Nanobody variants against ribosomal protein eL31

The target is large ribosomal subunit protein eL31 from Halorubrum lacusprofundi.

Target sequence: MSTSDFEERVVTVPLRDANDKPIQERADFAMKIVREHLAQHFSVDEAEVVLDTTVNEAVWANGRQNPPSKVRVRAARFVEDGEPVVEAEYAE

Starting nanobody, numbered sequentially along the chain: QLQLQESGPGLVKPSETLSLTCTVSGGPQSSTFSYNGWIRQPPGKGLEWIGHIVASVYAKYEPSLENRVTISVDTSKNQFSLKLSSVTAADTAVYYCAREVRLSGNQHRGQGTLVTVSS

This is the structural model for those sequences.
């Protein structure tokens, strides 16, 4: 058993690249950034990242056109039967 | 690979305390994203949820057992435990420790251990 296969921490995800998108796409793209950032941080595929609804609520809090410049999430990586999973929720 | 293994006495006298330990290997036992707990199956009956603990501190128990049950965690040993006090013959069952990952719902369960309450 290796404890290095498990990690739970708060990760700050910068969202500024969403501003490169048309204003009607910014919140959707910010959610994509969150998923990609966590996948890279925890070395998993994006399909293995499961986001709690609180993350979406935080990204959309000021509407589709105005996502925050960053979001902080609490996330943990699990290896379950040889398959990694990352789970995350909003951490403020 | 994550594995859960129950340990403890298989025979407990009436009115005493049933005490079991679950050892977790191949992964961490404690997380804000995992529920670690206990279920049991009395002879000839279905599975009964006993309770679970989250993040080593937040326990929830089946209401009918709440006054007799304690689940606790020893993170230094990768173990969590069950104590069920004042047992009777009705507490005879196969006891399983279990873990569920919160958002994905992935579940792991031990092989089970029979505990018989008898004089």
């Amino acid at each position: 058993m290796s404890t290095s296969d498990f990690e739970e921490r708060v990760v700050t995800v910068p969202l500024r690249d969403a501003n490169d998108k048309p204003i009607q796409e910014r919140a959707d793209f910010a959610m994509k950034i969150v998923r990609e950032h966590l996948a890279q941080h925890f070395s998993v595929d994006e399909a293995e990242v499961v986001l709690d609804t609180t993350v979406n609520e935080a990204v959309w809090a000021n509407g589709r056109q105005n996502p925050p410049s960053k979001v902080r999430v609490r996330a943990a990586r699990f290896v379950e039967d040889g398959e990694p999973v990352v789970e995350a929720e909003y951490a403020e | 690979q994550l594995q859960l293994q129950e340990s403890g006495p298989g025979l407990v006298k009436p009115s005493e305390t049933l005490s079991l330990t679950c050892t977790v290997s191949g992964g961490p036992q404690s997380s804000t994203f995992s529920y670690n707990g206990w279920i049991r199956q009395p002879p000839g009956k279905g599975l009964e949820w006993i309770g679970h603990i989250v993040a080593s501190v937040y326990a929830k128990y089946e209401p009918s057992l709440e006054n007799r049950v304690t689940i606790s965690v020893d993170t230094s040993k990768n173990q969590f435990s069950l104590k069920l006090s004042s047992v009777t013959a009705a507490d005879t069952a196969v006891y399983y420790c279990a873990r569920e990952v919160r958002l994905s719902g992935n579940q792991h369960r031990g092989q089970g251990t029979l505990v018989t309450v008898s004089s």

Every structure and every effect on binding described here is computed, not measured.

What does the replacement S34M do in the binder's CDR1?

Prediction: The variant is a better predicted binder and becomes the running best. The starting nanobody has no reliable modelled position on the target, whereas this one settles with M34 against target F78. A hydrophobic side chain probably suits that aromatic ring better than a small, polar serine.

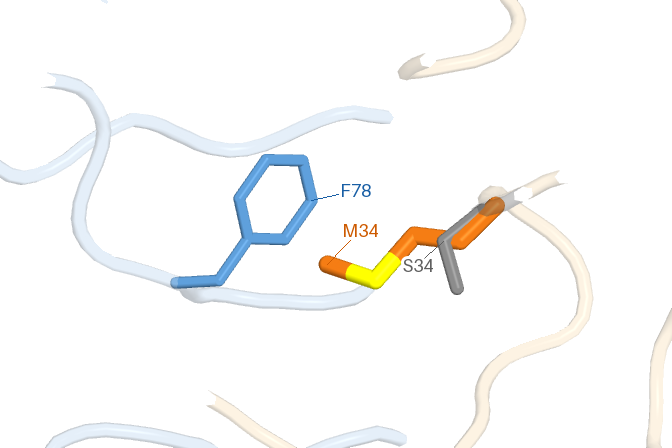
S34M beside target F78, with the old side chain gray, the new one orange and the target blue. Only one of the repeated predictions is pictured each time, with dashes for its possible hydrogen bonds; the text goes by what most predictions agree on, which may be fewer bonds.

How does methionine fare in CDR3, as V101M?

Prediction: It makes a poorer predicted binder, so valine stays. V101 rests on target F78 and E80, but with M101 the nanobody cannot be placed with confidence. Both side chains are hydrophobic, so the difficulty may lie in methionine's shape or flexibility.

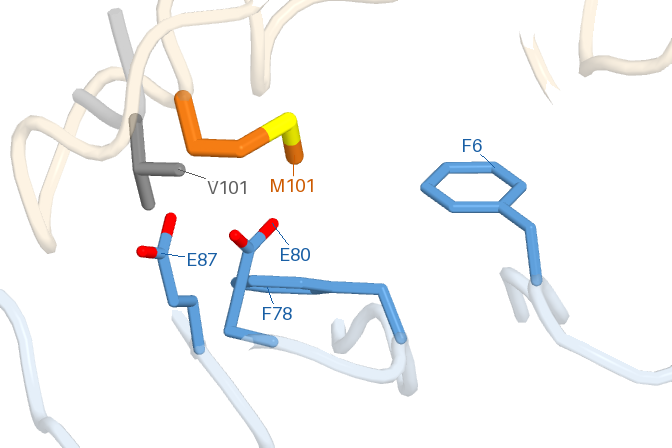
V101M with target F6, F78, E80 and E87.

What happens when R102K and L103F enter CDR3 together?

Prediction: The pair gives a poorer predicted binder and is dropped. In the running best, R102 forms a salt bridge with target E89, while L103 lies against target V50, D52 and E87 and hydrogen-bonds to E87 through its backbone. The variant has no dependable pose. The bulkier phenylalanine might fit badly, but this comparison cannot separate the two replacements.

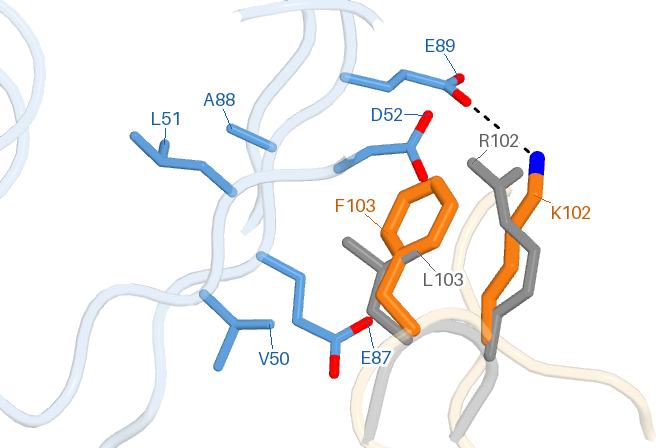
R102K and L103F with target V50, L51, D52, E87, A88 and E89.

What comes of N106R, further along CDR3?

Prediction: This is a slightly better predicted binder, and R106 is carried forward. N106 only grazes target E80, whereas arginine lies against it and hydrogen-bonds to its backbone. Longer reach and a positive charge plausibly suit this acidic stretch of the target.

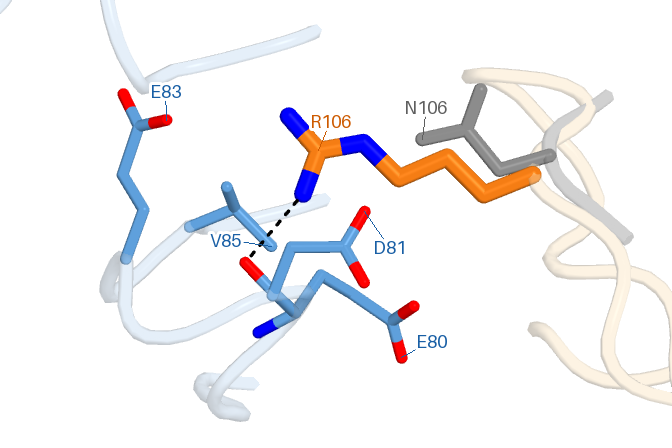
N106R with target E80, D81, E83 and V85.

How do M34I in CDR1 and V101L in CDR3 perform together?

Prediction: They yield a better predicted binder, the new running best. Both positions still touch target F78, though 101 leaves target E80. Elsewhere, binder F33 gains contact with target F78, and binder R99 forms a salt bridge with target E80. Binder T32 trades target E8 and R74 for a hydrogen bond to target E89, and binder S31 leaves target F6. The pair may seat the loops better around F78, but neither replacement can take sole credit.

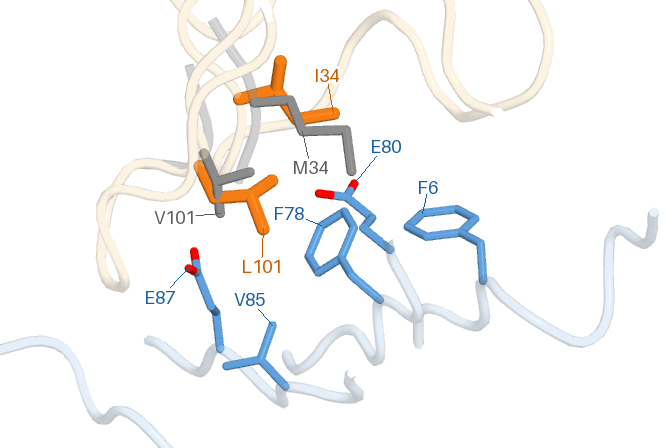
M34I and V101L with target F6, F78, E80, V85 and E87.

What follows from one replacement in each CDR: T32V, V57G and Q107E?

Prediction: The result is a better predicted binder, and all three are kept. T32's hydrogen bond to target E89 gives way to V32 resting on target R74, whose long side chain offers some nonpolar surface. Binder R102 loses a salt bridge with target D52 and gains a backbone hydrogen bond to target E87. Binder positions 57 and 107 make no consistent contact before or after, though they could contribute indirectly.

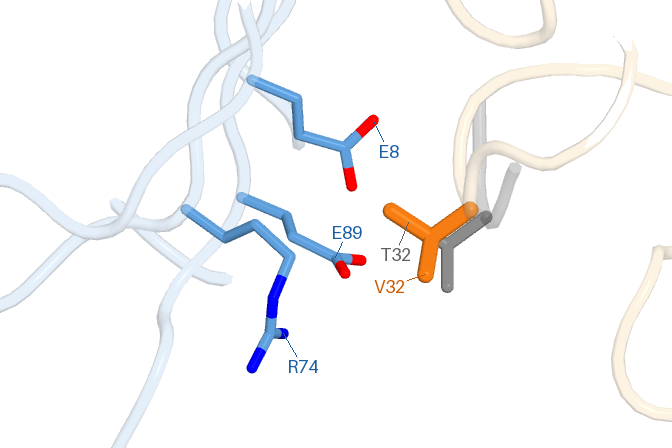
T32V with target E8, R74 and E89.

What about P28S in CDR1, Y58S in CDR2 and R102K in CDR3?

Prediction: Predicted binding is about the same, and the running best stands. K102 keeps arginine's salt bridge with target E89 and backbone hydrogen bond to target E87, suggesting that either positive side chain serves. P28 touches target F6 and F78, but S28 only F6, and binder position 58 stays out of steady contact. Binder L2, S31 and L101 add contacts with target E80, F78 and E87, respectively, without net benefit.

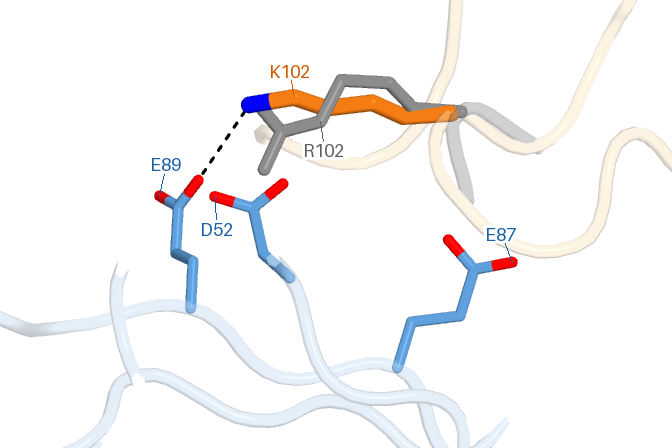
R102K with target D52, E87 and E89.

How does the interface respond to L103H in CDR3?

Prediction: Histidine makes a poorer predicted binder, so leucine remains. H103 hydrogen-bonds to target D52 and E89 and preserves the backbone bond to target E87, but loses leucine's contact with target V50. Binder V32 also leaves target R74, and binder R102 loses its backbone bond to E87. The new polar bonds apparently do not repay these losses, which include the hydrophobic fit against V50.

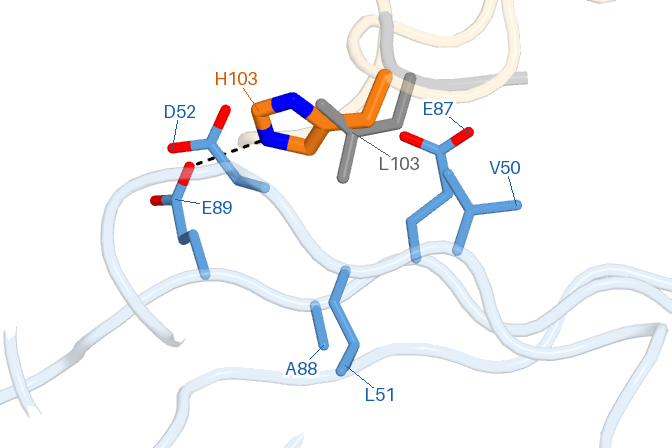
L103H with target V50, L51, D52, E87, A88 and E89.

What is the effect of Q29I in CDR1?

Prediction: A slightly better predicted binder results and becomes the running best. Neither glutamine nor isoleucine holds a steady contact with the target. The binder's framework residue L2 now meets target E80, but the contacts offer no direct explanation for the gain.

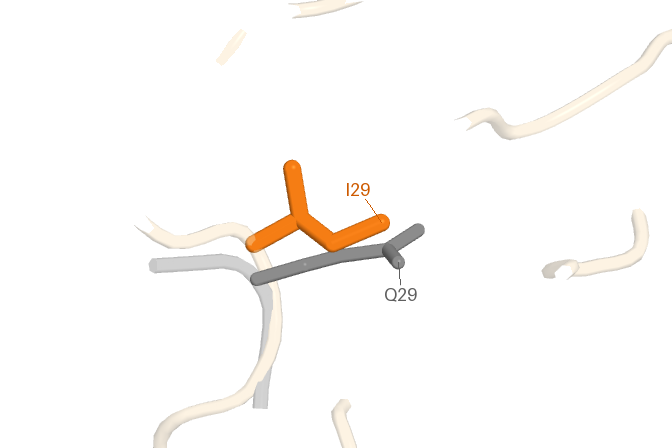
Q29I, with no target residue near enough to draw.

Does moving a side-chain branch, with I34L in CDR1, matter?

Prediction: The variant is a comparable predicted binder, and I34 is retained. Both isomers rest on target F78, which seems to need a hydrophobic partner here more than an exact shape. Binder S31 picks up target F6 and binder L101 target E80, while binder F33 leaves target E8.

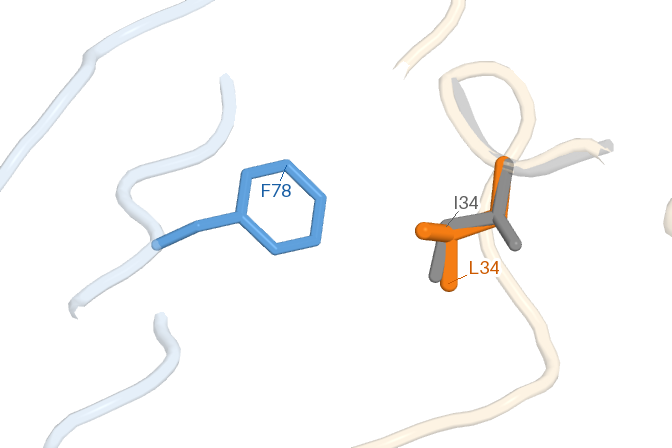
I34L with target F78.

What does P28S do on its own?

Prediction: It is probably a poorer predicted binder and is not adopted. Proline lies against target F6 and F78, whereas serine sits at target T3, with a hydrogen bond between their backbones. Among other shifts, binder S31 reaches target F78 and binder L2 leaves target E80. Proline's ring may be a modestly better match for the aromatic pair.

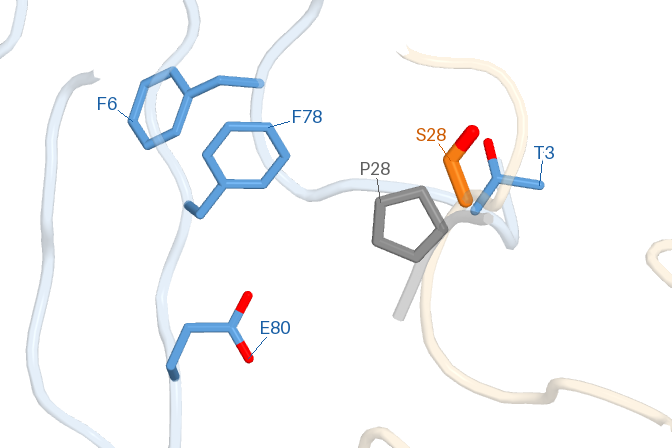
P28S with target T3, F6, F78 and E80.

How does H108R fare at the end of CDR3?

Prediction: Predicted binding hardly changes, and histidine stays. H108 hydrogen-bonds to target D81, while arginine only brushes target E80 and D81. Binder L2, R102 and R106 also lose contacts with target E80, E87 and E83, respectively. Adding positive charge near acidic residues does not appear to be enough in itself.

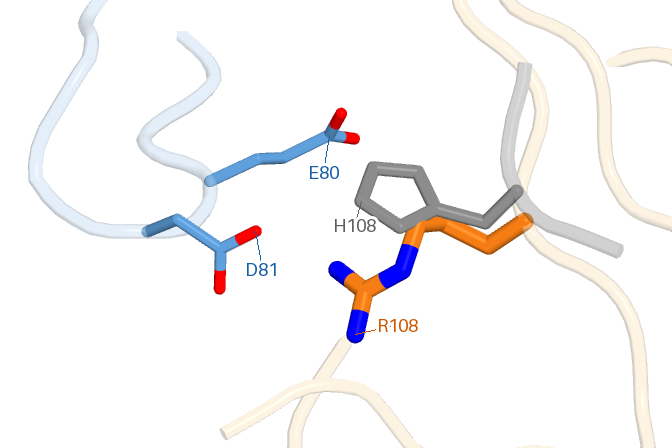
H108R with target E80 and D81.

What if P28S and N36W in CDR1 are combined with V54Q in CDR2?

Prediction: This predicted binder is about level with the running best, which is kept. S28 gives up proline's contacts with target F6 and F78, and binder positions 36 and 54 have no lasting contact in either design. Binder Q1 gains a backbone hydrogen bond with target S2, and binder R99 a salt bridge with target D5. These may offset the losses, which extend to binder L2, R102 and R106.

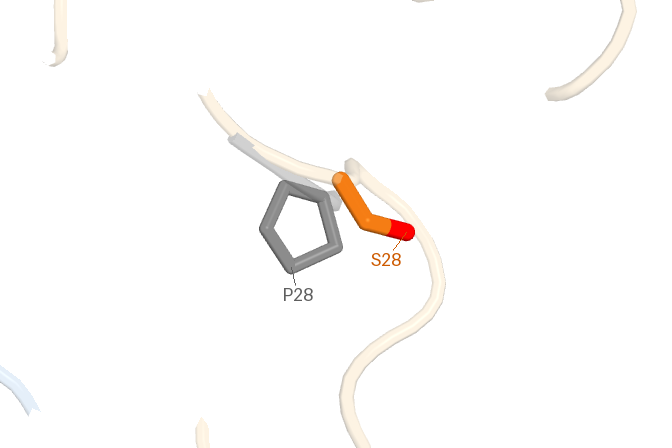
P28S, with the old binder laid onto the new pose and no target residue near enough to draw.

What does S104I change in CDR3?

Prediction: It gives a similar predicted binder and is not carried forward. Serine hydrogen-bonds to target E87 through both side chain and backbone. Isoleucine keeps the backbone bond and adds contact with target V50, which looks like an even trade of polar for hydrophobic contact. A new salt bridge between binder R106 and target E83 does not tip the balance.

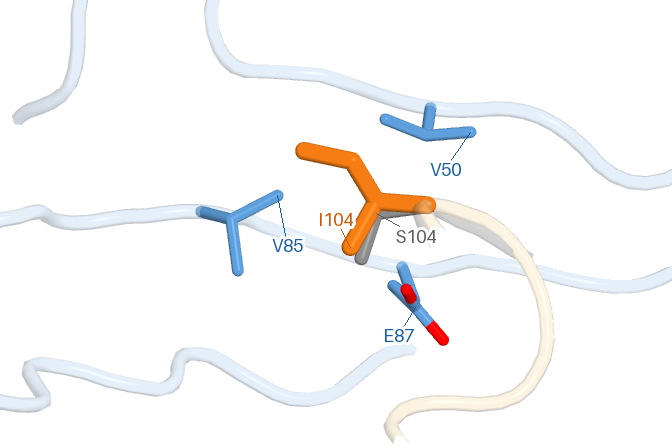
S104I with target V50, V85 and E87.

What happens with G26R in CDR1?

Prediction: The variant is neither a better nor a poorer predicted binder, so glycine remains. G26 only skims target M1, and arginine finds no steady partner. Despite small contact shifts elsewhere, this peripheral position seems to contribute little.

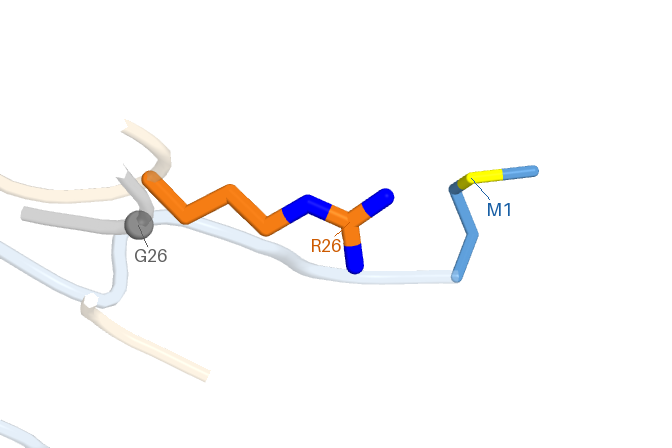
G26R with target M1.

How do F33K in CDR1 and R106Y in CDR3 work out?

Prediction: They make a far poorer predicted binder and are discarded. In the running best, F33 lies across the target's strands, touching E8, R74, A75, A76, F78, E87, A88 and E89. Binder R106 by now rests on target E83 and V85 and hydrogen-bonds to the E83 backbone. The variant has no trustworthy pose. Putting a charge in place of such an enclosed ring is likely costly, but losing arginine may matter too.

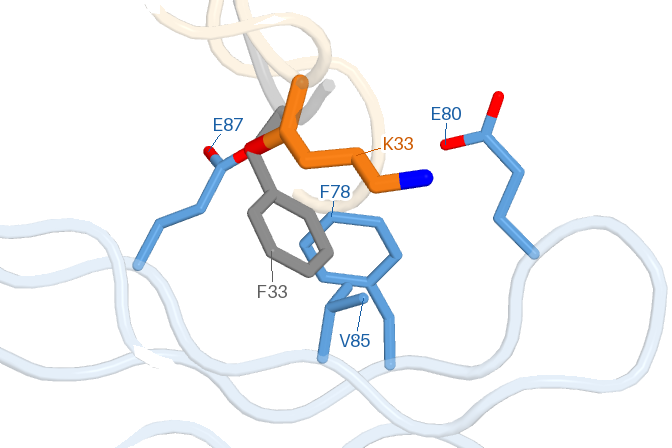
F33K, with the old binder laid onto the new pose and target F78, E80, V85 and E87 drawn.

What do P28S and N36W do as a pair?

Prediction: The variant is a slightly poorer predicted binder, and the running best holds. Binder position 28 again loses target F6 and F78, and neither asparagine nor tryptophan at 36 engages the target steadily. Binder L2, R102 and R106 also shed contacts. New backbone hydrogen bonds, from binder G26 to target S2 and binder V32 to target E8, seem not quite to compensate.

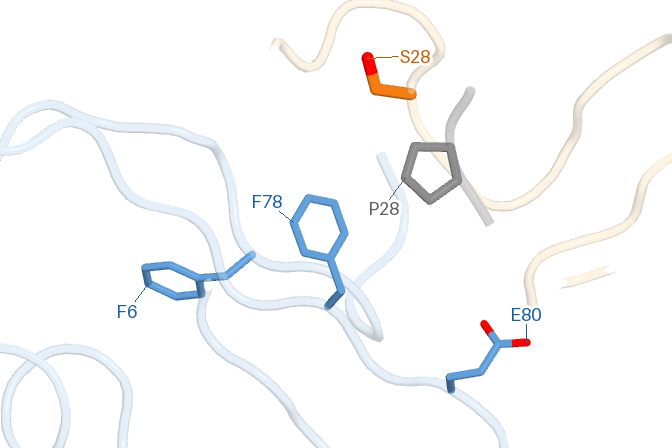
P28S with target F6, F78 and E80.

How does L101H perform in CDR3?

Prediction: Predicted binding stays about level, and leucine is kept. Histidine preserves the contact with target F78, touches target E87 and hydrogen-bonds to target E80 and E87. Binder R106 gains a salt bridge with E80, but binder R102 and L103 lose their backbone bonds to E87. Gains and losses may cancel.

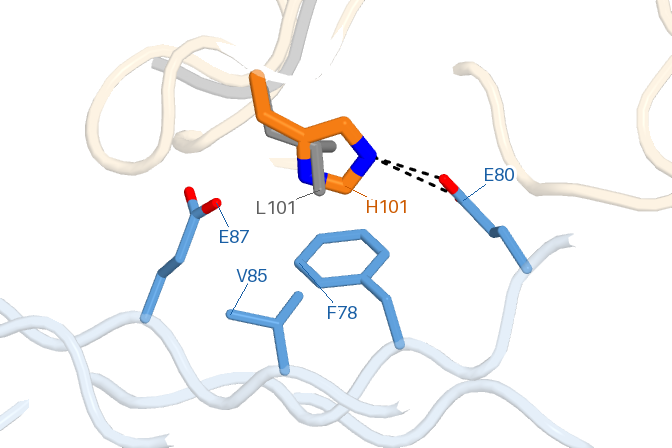
L101H with target F78, E80, V85 and E87.

What results from S30N together with I34L in CDR1?

Prediction: It is a roughly equal predicted binder, and neither replacement is kept. S30 has only a glancing contact with target F6, and N30 has no steady one, so there is probably little to lose. L34 meets target F78 as isoleucine does, and contact shifts elsewhere bring no net change.

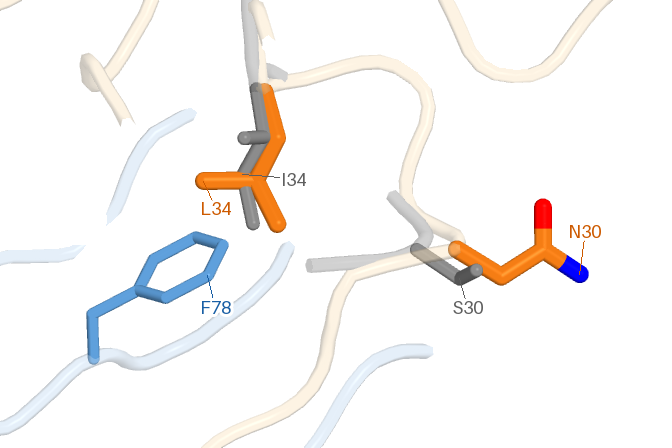
S30N and I34L with target F78.

The best design overall is a far better predicted binder than the start, from which it differs by Q29I, T32V, S34I, V57G, V101L, N106R and Q107E.

Final sequence: QLQLQESGPGLVKPSETLSLTCTVSGGPISSVFIYNGWIRQPPGKGLEWIGHIVASGYAKYEPSLENRVTISVDTSKNQFSLKLSSVTAADTAVYYCARELRLSGREHRGQGTLVTVSS

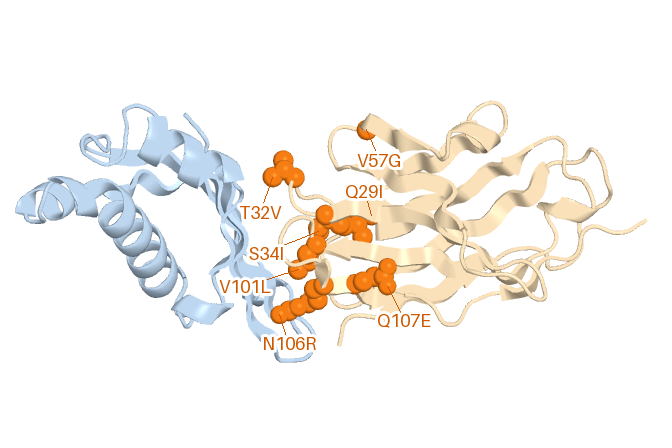
The final complex, with the target pale blue, the binder pale orange and the side chains that differ from the start as orange spheres.

The predictions favor a largely hydrophobic cluster around target F78. The binder supplies phenylalanine at 33 across the strands, isoleucine or leucine at 34, leucine or the more polar histidine at 101 and, less decisively, proline at 28. Beside them, binder V32 rests on target R74.

Along the target's acidic surface, they favor binder R99 facing target E80, arginine or lysine at 102 facing target E89, and arginine at 106 near target E80 and E83. The backbone of binder residues 102 to 104 bonds to target E87, with leucine at 103 covering target V50.

They argue against serine at binder position 34, methionine at 101, histidine at 103, R102K paired with L103F and, above all, F33K paired with R106Y. Extra hydrogen bonds or charges bring no predicted gain when they come at the expense of these central contacts.